The target is a MIP18 family-like domain-containing protein from Sulfurihydrogenibium, and the binder is a 74-residue minibinder.

Target sequence: MVQKIYEIMKDIYDPEIPLNFVDLGLIKSITLNGNEVNIVMTLTSPECPLKDVIVQNIQNRILSEIENVEKVNIYFDFTKVWTASDISKEGREKLKKLGWNL

Starting binder: QEDLAEIIEYLRRFQRNFEEMLSYIEERAEEIEKSGDGNDEKYRKVQEQANYMYRLYDERTREIFARLAEALQQ

A model of the two together, with the target as the first chain:
Amino acid sequence: MVQKIYEIMKDIYDPEIPLNFVDLGLIKSITLNGNEVNIVMTLTSPECPLKDVIVQNIQNRILSEIENVEKVNIYFDFTKVWTASDISKEGREKLKKLGWNL
Amino acid sequence: QEDLAEIIEYLRRFQRNFEEMLSYIEERAEEIEKSGDGNDEKYRKVQEQANYMYRLYDERTREIFARLAEALQQ
């Protein structure tokens, strides 16, 4: 179940940087409590004006793709500042192929 | 080549997700108008979100989507 949720997160993208949330290093944890999914994550900027839109995007994708999930809770943790060094090796390779400058 | 095919598929997924997020913002704007809710703060927030997405599209994303469209024609 948790692994399947990680795979779904690999198909959800940041609107500012063309990388999925896993490759960006934004996911801190995914846990299950019964039929509820709890995701702790960050964003590239704590002042992102799209936080609630991002929450809706994640919730809709998980609820539509996994039958046994009844609720998806998203918790933002901005205590550690995200930097480009948090991007995975795979993510940096994808950005290079796209010619994307950080 | 295989790298090109992978990049095209990746860009299609990015484009789809970008458009989904924009559609959520547009739905919220429509719902506020239909409800007749006079809450100026709700309208301002949704307008700011839409303006931000359109700015991202104009400043950073348009070239990527154009590359995708061009590659798909080949």
């Amino acid at each position: 179940m948790v692994q399947k949720i990680y795979e779904i997160m690999k198909d959800i993208y940041d609107p500012e940087i063309p990388l999925n949330f896993v490759d960006l290093g934004l996911i801190k944890s995914i846990t299950l409590n019964g039929n509820e999914v709890n995701i702790v994550m960050t964003l590239t900027s704590p002042e992102c004006p799209l936080k609630d839109v991002i929450v809706q995007n994640i919730q809709n994708r998980i609820l539509s793709e996994i039958e046994n999930v009844e609720k998806v809770n998203i918790y933002f943790d901005f205590t550690k500042v995200w930097t480009a060094s948090d991007i995975s090796k795979e993510g940096r390779e994808k950005l290079k192929k796209l010619g994307w400058n950080l | 080549q295989e790298d090109l095919a992978e990049i095209i598929e990746y860009l299609r997924r990015f484009q789809r997700n970008f458009e989904e997020m924009l559609s959520y913002i547009e739905e919220r704007a429509e719902e506020i108008e239909k409800s007749g809710d006079g809450n100026d703060e709700k309208y301002r927030k949704v307008q700011e979100q839409a303006n931000y997405m359109y700015r991202l599209y104009d400043e950073r994303t348009r070239e990527i989507f154009a590359r995708l469209a061009e590659a798909l024609q080949q």

The structures and the outcomes below are all computed, not measured: each effect comes from comparing a structure prediction model's interface scores for two designs.

## Y10L and Q49F

The short version for Y10L with Q49F: likely much worse binding. In the starting design, Tyr10 on helix 1 lay against the target's Tyr13, Pro18, Leu19, Lys94 and Leu98, and hydrogen-bonded to the backbone of Pro18 and Asn20. Gln49 on helix 2 hydrogen-bonded to Asp52 and the backbone of Pro49, and touched Leu50. The model could not place either new side chain reliably, so the contacts cannot say which change did the harm. The starting design remained the working design.

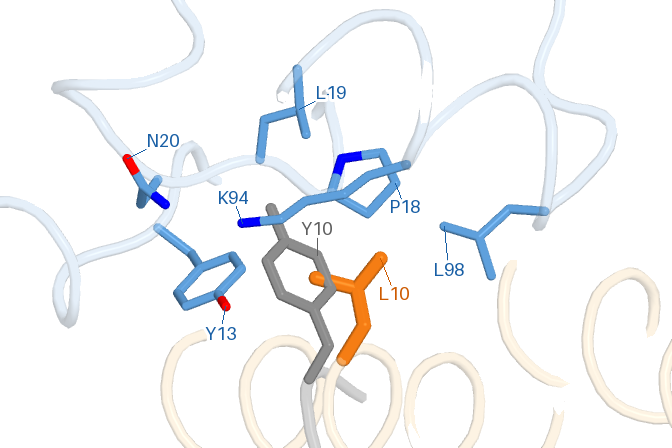
Y10L (old side chain gray, new one orange) beside the target's Tyr13, Pro18, Leu19, Asn20, Lys94 and Leu98 (blue). The close-ups each come from a single predicted structure, whose polar contacts are dashed; the text counts only contacts that most of the models share.

## E20K and M53Q

Predicted change in binding for E20K with M53Q: a large decrease. Glu20, on helix 1, sat loosely near the target's Asn57 and Arg61; Lys20 stayed only near Asn57. On helix 2, Met53 had touched Pro15 and Leu50, and Gln53 kept only Leu50. A polar amide is probably a poorer partner for leucine than methionine is, but the two changes were not separated. Neither was kept.

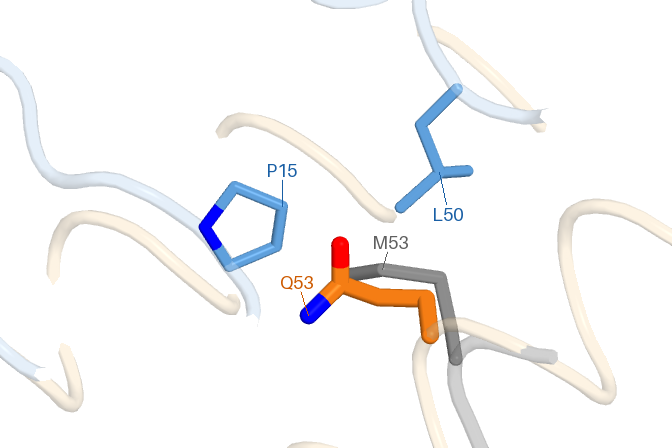
M53Q beside the target's Pro15 and Leu50.

## N17E and K45R

The N17E and K45R mutations are predicted to compromise affinity for the target. Asn17, on helix 1, had touched Ile12 and Tyr13 and hydrogen-bonded to Asn57 and to Tyr13's backbone. Glu17 kept the Asn57 bond and gained a salt bridge with Arg61, but lost the rest. On helix 2, Arg45 preserved Lys45's salt bridge with Asp52. The new charge pair perhaps did not repay the lost contacts around Tyr13. The working design stayed unchanged.

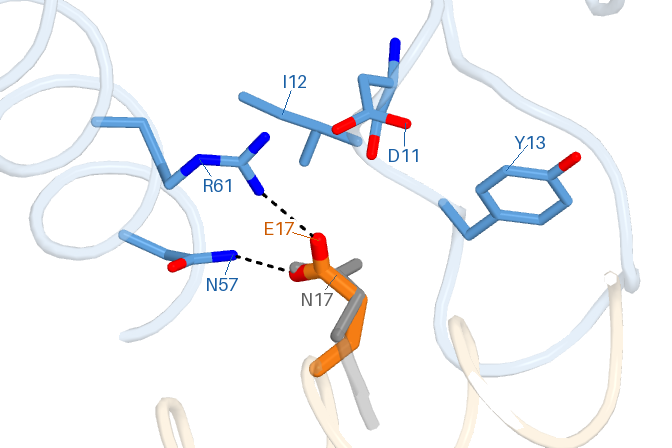
N17E beside the target's Asp11, Ile12, Tyr13, Asn57 and Arg61.

## Y24I

The complex formed by the target and the binder bearing Y24I is predicted to be about as tight as with the working design. Tyr24, on helix 1, had lain against the target's Val53, Gln56, Asn57 and Asn60, with a hydrogen bond to Asn60. Ile24 kept the first three neighbors and lost Asn60. Its greasy contact with Val53 may have offset the missing hydrogen bond. With no clear gain, the change was not carried forward.

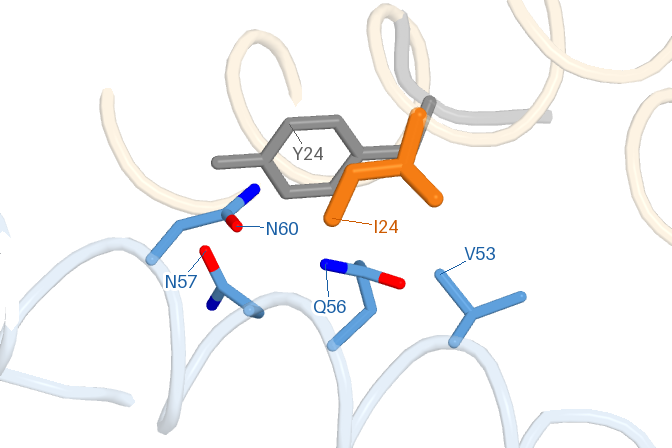
Y24I beside the target's Val53, Gln56, Asn57 and Asn60.

## R13K and L56V

The binder was altered by R13K and L56V, and its predicted grip on the target was thereby loosened. Arg13, on helix 1, had paired with Asp11 and rested on Tyr13; Lys13 kept only Tyr13. On helix 2, Leu56 had touched Pro15 and Glu16, while Val56 reached only Glu16. Both replacements are smaller, which may explain the reduced contact, though their separate costs are unknown. Both were dropped.

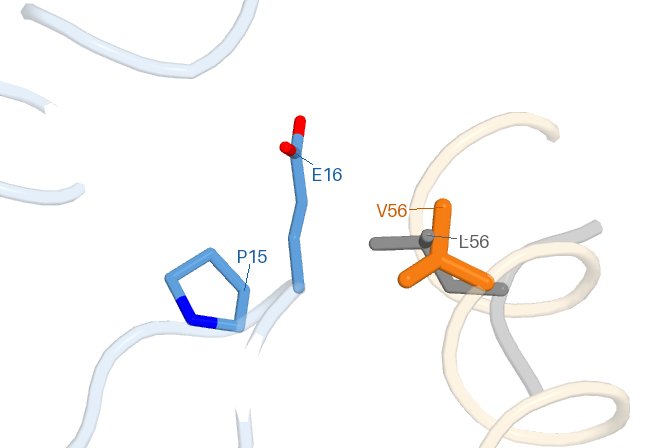
L56V beside the target's Pro15 and Glu16.

## L11M and I64Q

The short version for L11M with I64Q: likely worse binding. On helix 1, Met11 held the same contact with the target's Leu98 that Leu11 had. On helix 2, Ile64 had touched Pro18 and Trp100, and Gln64 kept only Trp100. Polar glutamine is plausibly less at home in this greasy spot, but the pair was tested together. The working design stood.

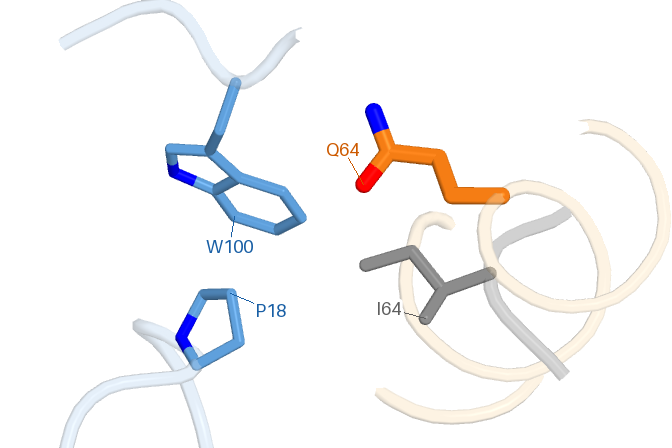
I64Q beside the target's Pro18 and Trp100.

## Y24N and I64W

Predicted change in binding for Y24N with I64W: a decrease. Asn24 held no steady contact with the target, giving up everything Tyr24 had at Val53, Gln56, Asn57 and Asn60. Trp64 still met Trp100, but exchanged Pro18 for Leu98. Asparagine is small and polar, so it probably cannot replace the broad contact that tyrosine or isoleucine makes at position 24. Tryptophan's share of the loss is unclear, and neither change was kept.

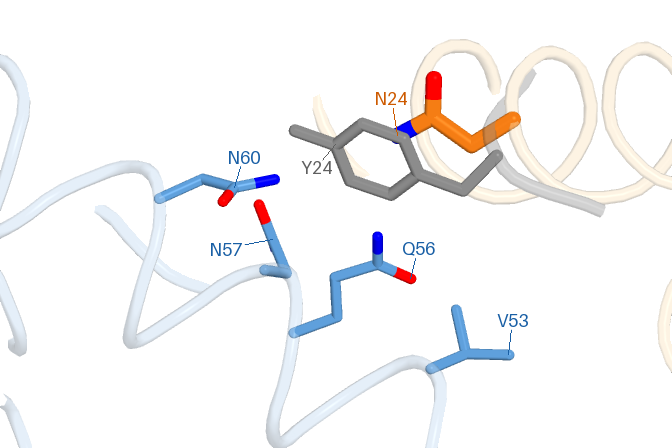
Y24N beside the target's Val53, Gln56, Asn57 and Asn60.

## F18Y and Y52I

The F18Y and Y52I mutations are predicted to compromise affinity for the target. Phe18, on helix 1, had touched Pro15; Tyr18 made no steady contact. On helix 2, Tyr52 had touched Glu16, Pro49 and Leu50 and hydrogen-bonded to Glu16. Ile52 kept Pro49 and Leu50 only. Losing the aromatic ring at position 52 may have hurt, but F18Y could equally be responsible. Both changes were set aside.

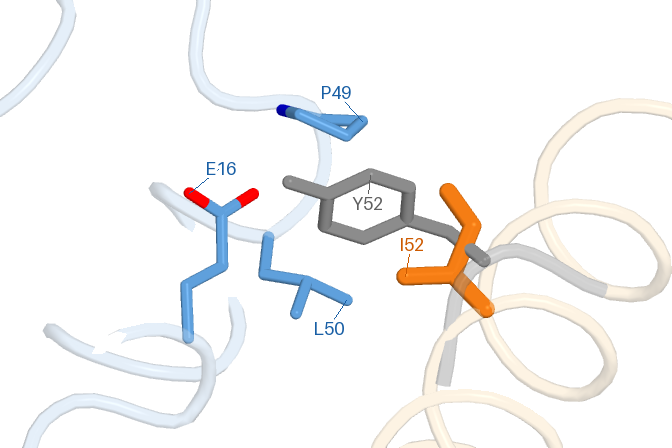
Y52I beside the target's Glu16, Pro49 and Leu50.

## Y10F

The complex formed by the target and the binder bearing Y10F is predicted to be looser than with the working design. Phe10 still touched Leu19, Lys94 and Leu98, but lost Tyr13, Pro18 and both hydrogen bonds to the backbone of Pro18 and Asn20. Phenylalanine lacks tyrosine's hydroxyl, which may account for part of the loss; several neighboring contacts shifted too. Tyr10 stayed.

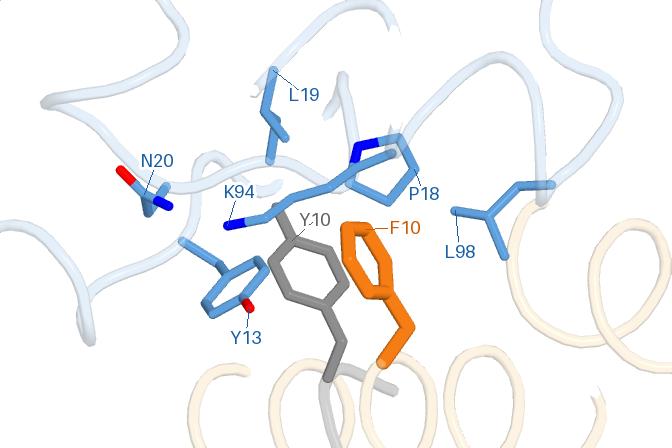
Y10F beside the target's Tyr13, Pro18, Leu19, Asn20, Lys94 and Leu98.

## L11F and E20Q

The binder was altered by L11F and E20Q, and its predicted grip on the target was thereby loosened. Phe11 lost the contact with Leu98 that Leu11 had made. Gln20 stayed loosely near Asn57 and Arg61, as Glu20 had, but without a negative charge to offer the arginine. Either change could have contributed, and neither was carried forward.

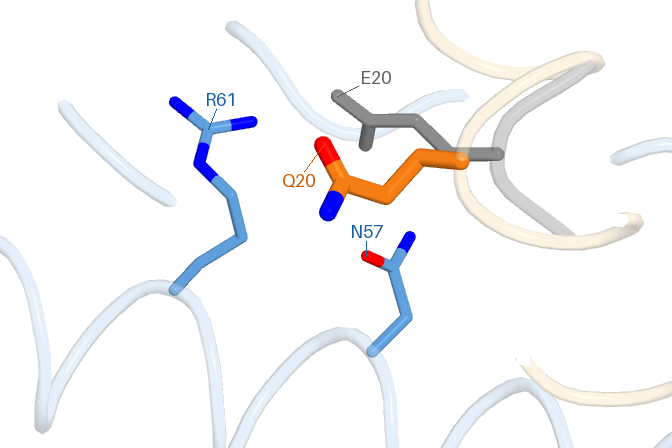
E20Q beside the target's Asn57 and Arg61.

## Y10I and M53L

The short version for Y10I with M53L: likely better binding. Ile10 touched only Lys94 and Leu98, giving up Tyr10's other neighbors and its hydrogen bonds. Leu53 kept Leu50 but not Pro15. Nearby, Asp3 and Glu6 now met Lys97, and Ile7 met Leu98. Compact, greasy side chains may suit the two leucines, yet the contacts at the changed positions shrank, so the gain is not fully explained. Both changes entered the working design together.

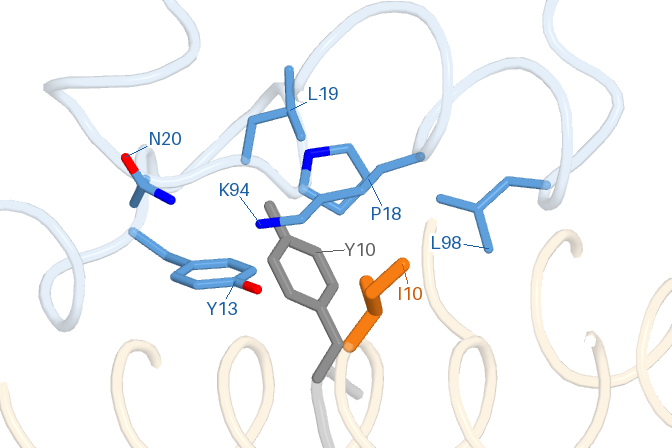
Y10I beside the target's Tyr13, Pro18, Leu19, Asn20, Lys94 and Leu98.

## M21F and E63D

Predicted change in binding for M21F with E63D: a large decrease. On helix 1, Met21 had touched Pro15, Leu50, Val53 and Asn57; Phe21 lost Leu50 and gained Ile54. On helix 2, Asp63 sat more firmly against Trp100 than Glu63 had. Leu53 also lost its contact with Leu50. These modest shifts do not account for so large a drop. The working design kept Met21 and Glu63.

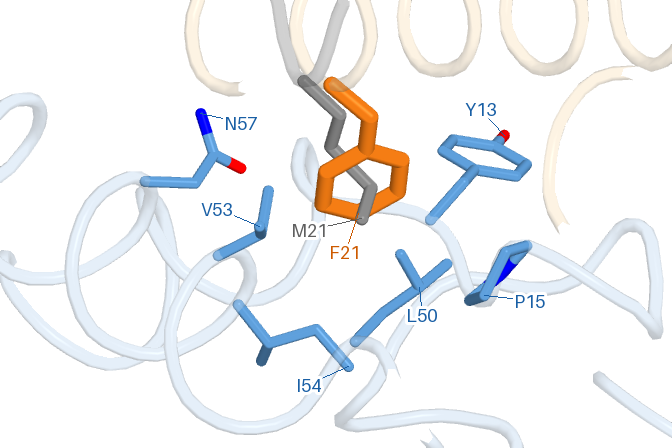
M21F beside the target's Tyr13, Pro15, Leu50, Val53, Ile54 and Asn57.

## E20D and R60K

The E20D and R60K mutations are predicted to compromise affinity for the target. In the working design, Glu20 now formed a salt bridge with Arg61; the shorter Asp20 was only loosely nearby. On helix 2, Arg60 had touched Trp100 and hydrogen-bonded to Glu16's backbone. Lys60 touched both residues but lost that bond. The weakened polar contacts probably mattered, though not necessarily equally. Neither change was kept.

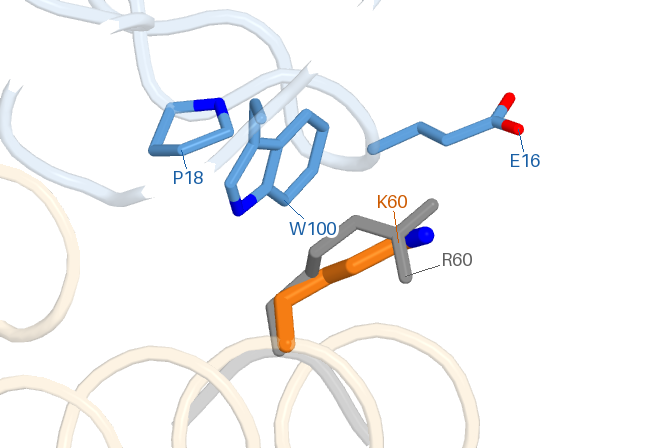
R60K beside the target's Glu16, Pro18 and Trp100.

## R16W and E63S

The complex formed by the target and the binder bearing R16W and E63S is predicted to be looser than with the working design. Arg16, on helix 1, had paired with Asp11 despite sitting near the like-charged Arg61. Trp16 lay against Arg61 and lost the salt bridge. Ser63 made only slight contact with Trp100, much as Glu63 had. An uncharged ring cannot replace the pairing with Asp11, a likely part of the cost. Both changes were dropped.

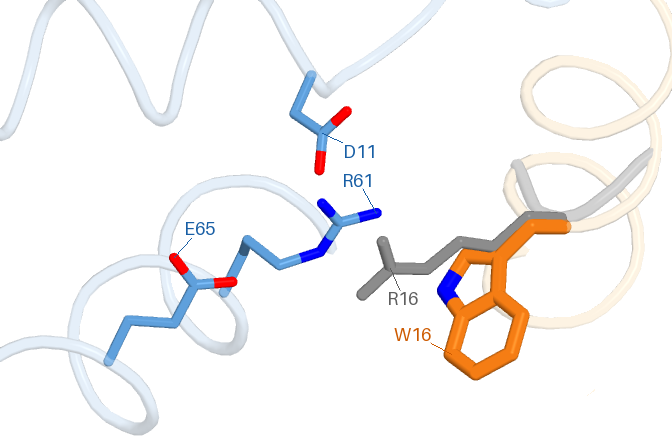
R16W beside the target's Asp11, Arg61 and Glu65.

## I10F and E27L

The binder was altered by I10F and E27L, and its predicted grip on the target was thereby greatly loosened. Phe10 touched Tyr13, Pro18 and Leu98 but lost Lys94. On helix 1, Leu27 stayed at the edge of Gln56, just as Glu27 had. Phe10 actually met more residues than Ile10, so the contacts do not explain the result. The working design kept Ile10 and Glu27.

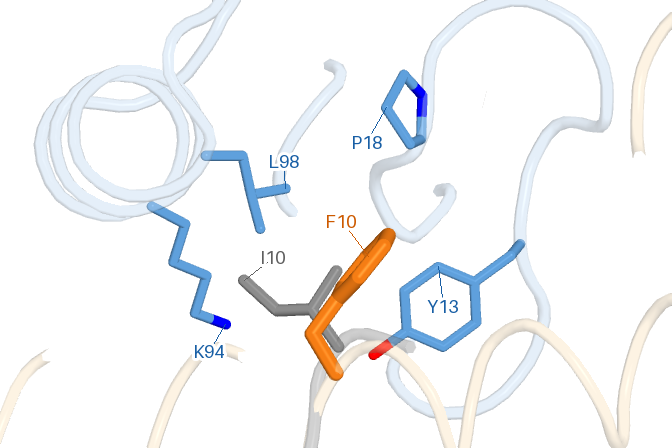
I10F beside the target's Tyr13, Pro18, Lys94 and Leu98.

## Y24I and R62A

The short version for Y24I with R62A: likely better binding. Tyr24 had touched Gln56, Asn57 and Asn60, with a hydrogen bond to Asn60. Ile24 gave up Asn60 and met Val53, a natural partner for a greasy side chain. On helix 2, neither Arg62 nor Ala62 made steady contact with the target. The contacts do not show how much each change contributed, and both joined the working design.

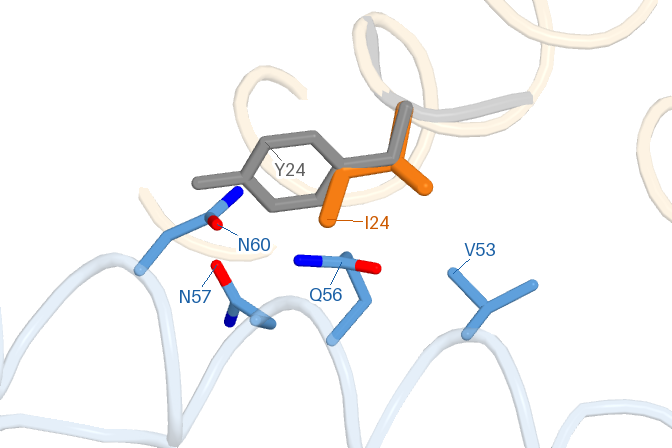
Y24I beside the target's Val53, Gln56, Asn57 and Asn60.

## E63R

Predicted change in binding for E63R: an increase. Glu63 had only grazed Trp100, whereas Arg63 lay firmly against it. A long, positively charged side chain can interact well with an aromatic ring, a plausible source of the gain. Met21 lost its contact with Asn57, evidently without outweighing the benefit. Arg63 was carried forward.

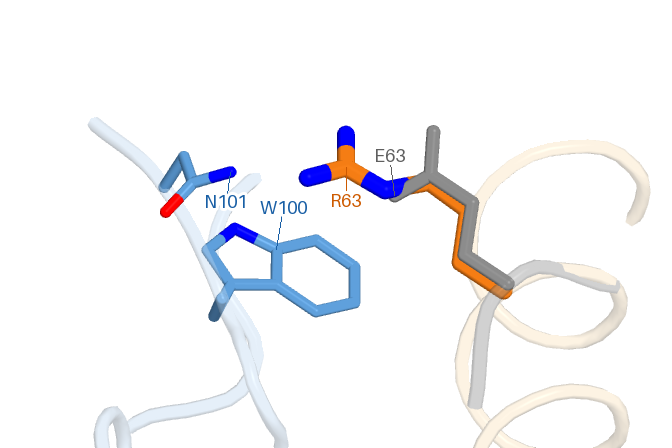
E63R beside the target's Trp100 and Asn101.

## D3W and E6G

The D3W and E6G mutations are predicted to compromise affinity for the target. Near the start of helix 1, Asp3 and Glu6 both touched Lys97. Trp3 still did, but Gly6, with no side chain, did not. Ile10 also lost Pro18. Removing two negative charges beside a lysine is a likely drawback, though the changes were not tested apart. Asp3 and Glu6 stayed.

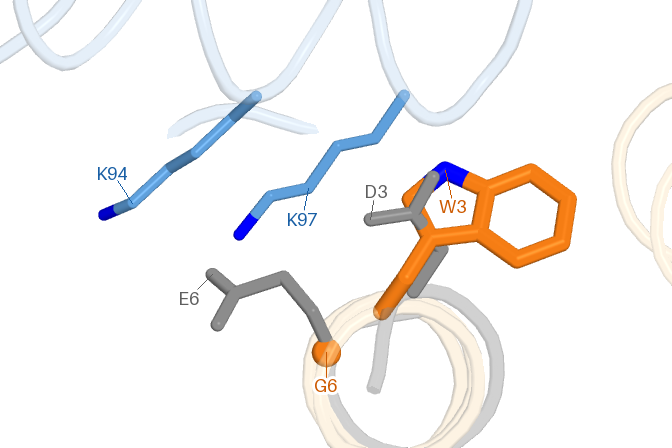
D3W and E6G beside the target's Lys94 and Lys97.

## Y52W

The complex formed by the target and the binder bearing Y52W is predicted to be about as tight as with the working design. Trp52 kept the same neighbors as Tyr52, Pro49 and Leu50. Either aromatic ring seems able to cover this patch. The change was not adopted, leaving Tyr52 in place.

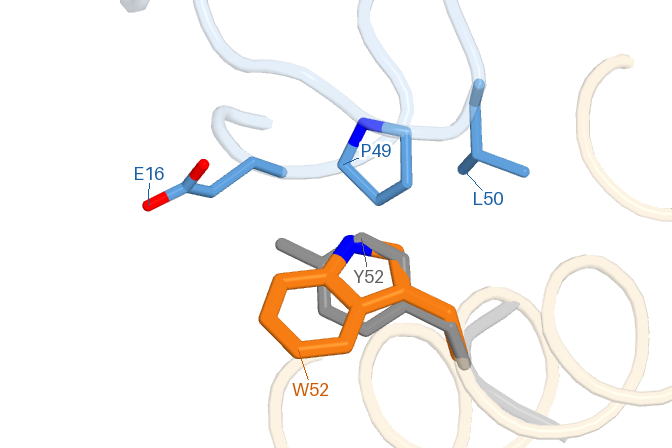
Y52W beside the target's Glu16, Pro49 and Leu50.

## The best design

The best design overall carries Y10I, M53L, Y24I, R62A and E63R. It is predicted to bind far better than the starting binder.

Final binder: QEDLAEIIEILRRFQRNFEEMLSIIEERAEEIEKSGDGNDEKYRKVQEQANYLYRLYDERTARIFARLAEALQQ

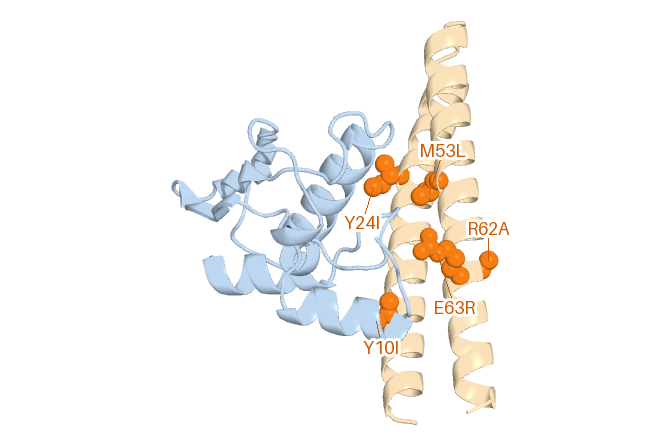
The whole final complex, with the target in pale blue, the binder in pale orange and the side chains that differ from the start as orange spheres.

## What this target wants from a binder

The predictions favor greasy side chains along the middle of the interface. Isoleucine at position 10 meets Pro18, Lys94 and Leu98; phenylalanine there fared worse alone and again alongside E27L. Isoleucine at 24 suits Val53, Gln56 and Asn57, while asparagine lost them all. Leucine at 53 sits against Leu50, and the pair containing glutamine there did badly. Leucine at 56 and isoleucine at 64 also appear worth keeping, though their replacements were tested only in pairs.

Around that core, charge should be matched. Asp3 and Glu6 face Lys97, Arg13 and Arg16 pair with Asp11, Glu20 pairs with Arg61, and Arg28 and Lys45 pair with Asp52. Variants that disturbed the partners of Lys97, Asp11 or Arg61 were predicted to be weaker, always with a second change present. Asn17 and Gln49 add hydrogen bonds to the backbone of Tyr13 and Pro49.

At the edges, an aromatic ring at 52 covers Pro49 and Leu50, with tyrosine and tryptophan predicted to be about equal. Arginine at 63 against Trp100 is the clearest single predicted gain, since it was tested alone.

The things to avoid are polar replacements at greasy positions, lost charge partners, and the assumption that more contacts always mean a better predicted outcome. Ile10 touched fewer residues than Tyr10 or Phe10, yet it is the residue the best design kept.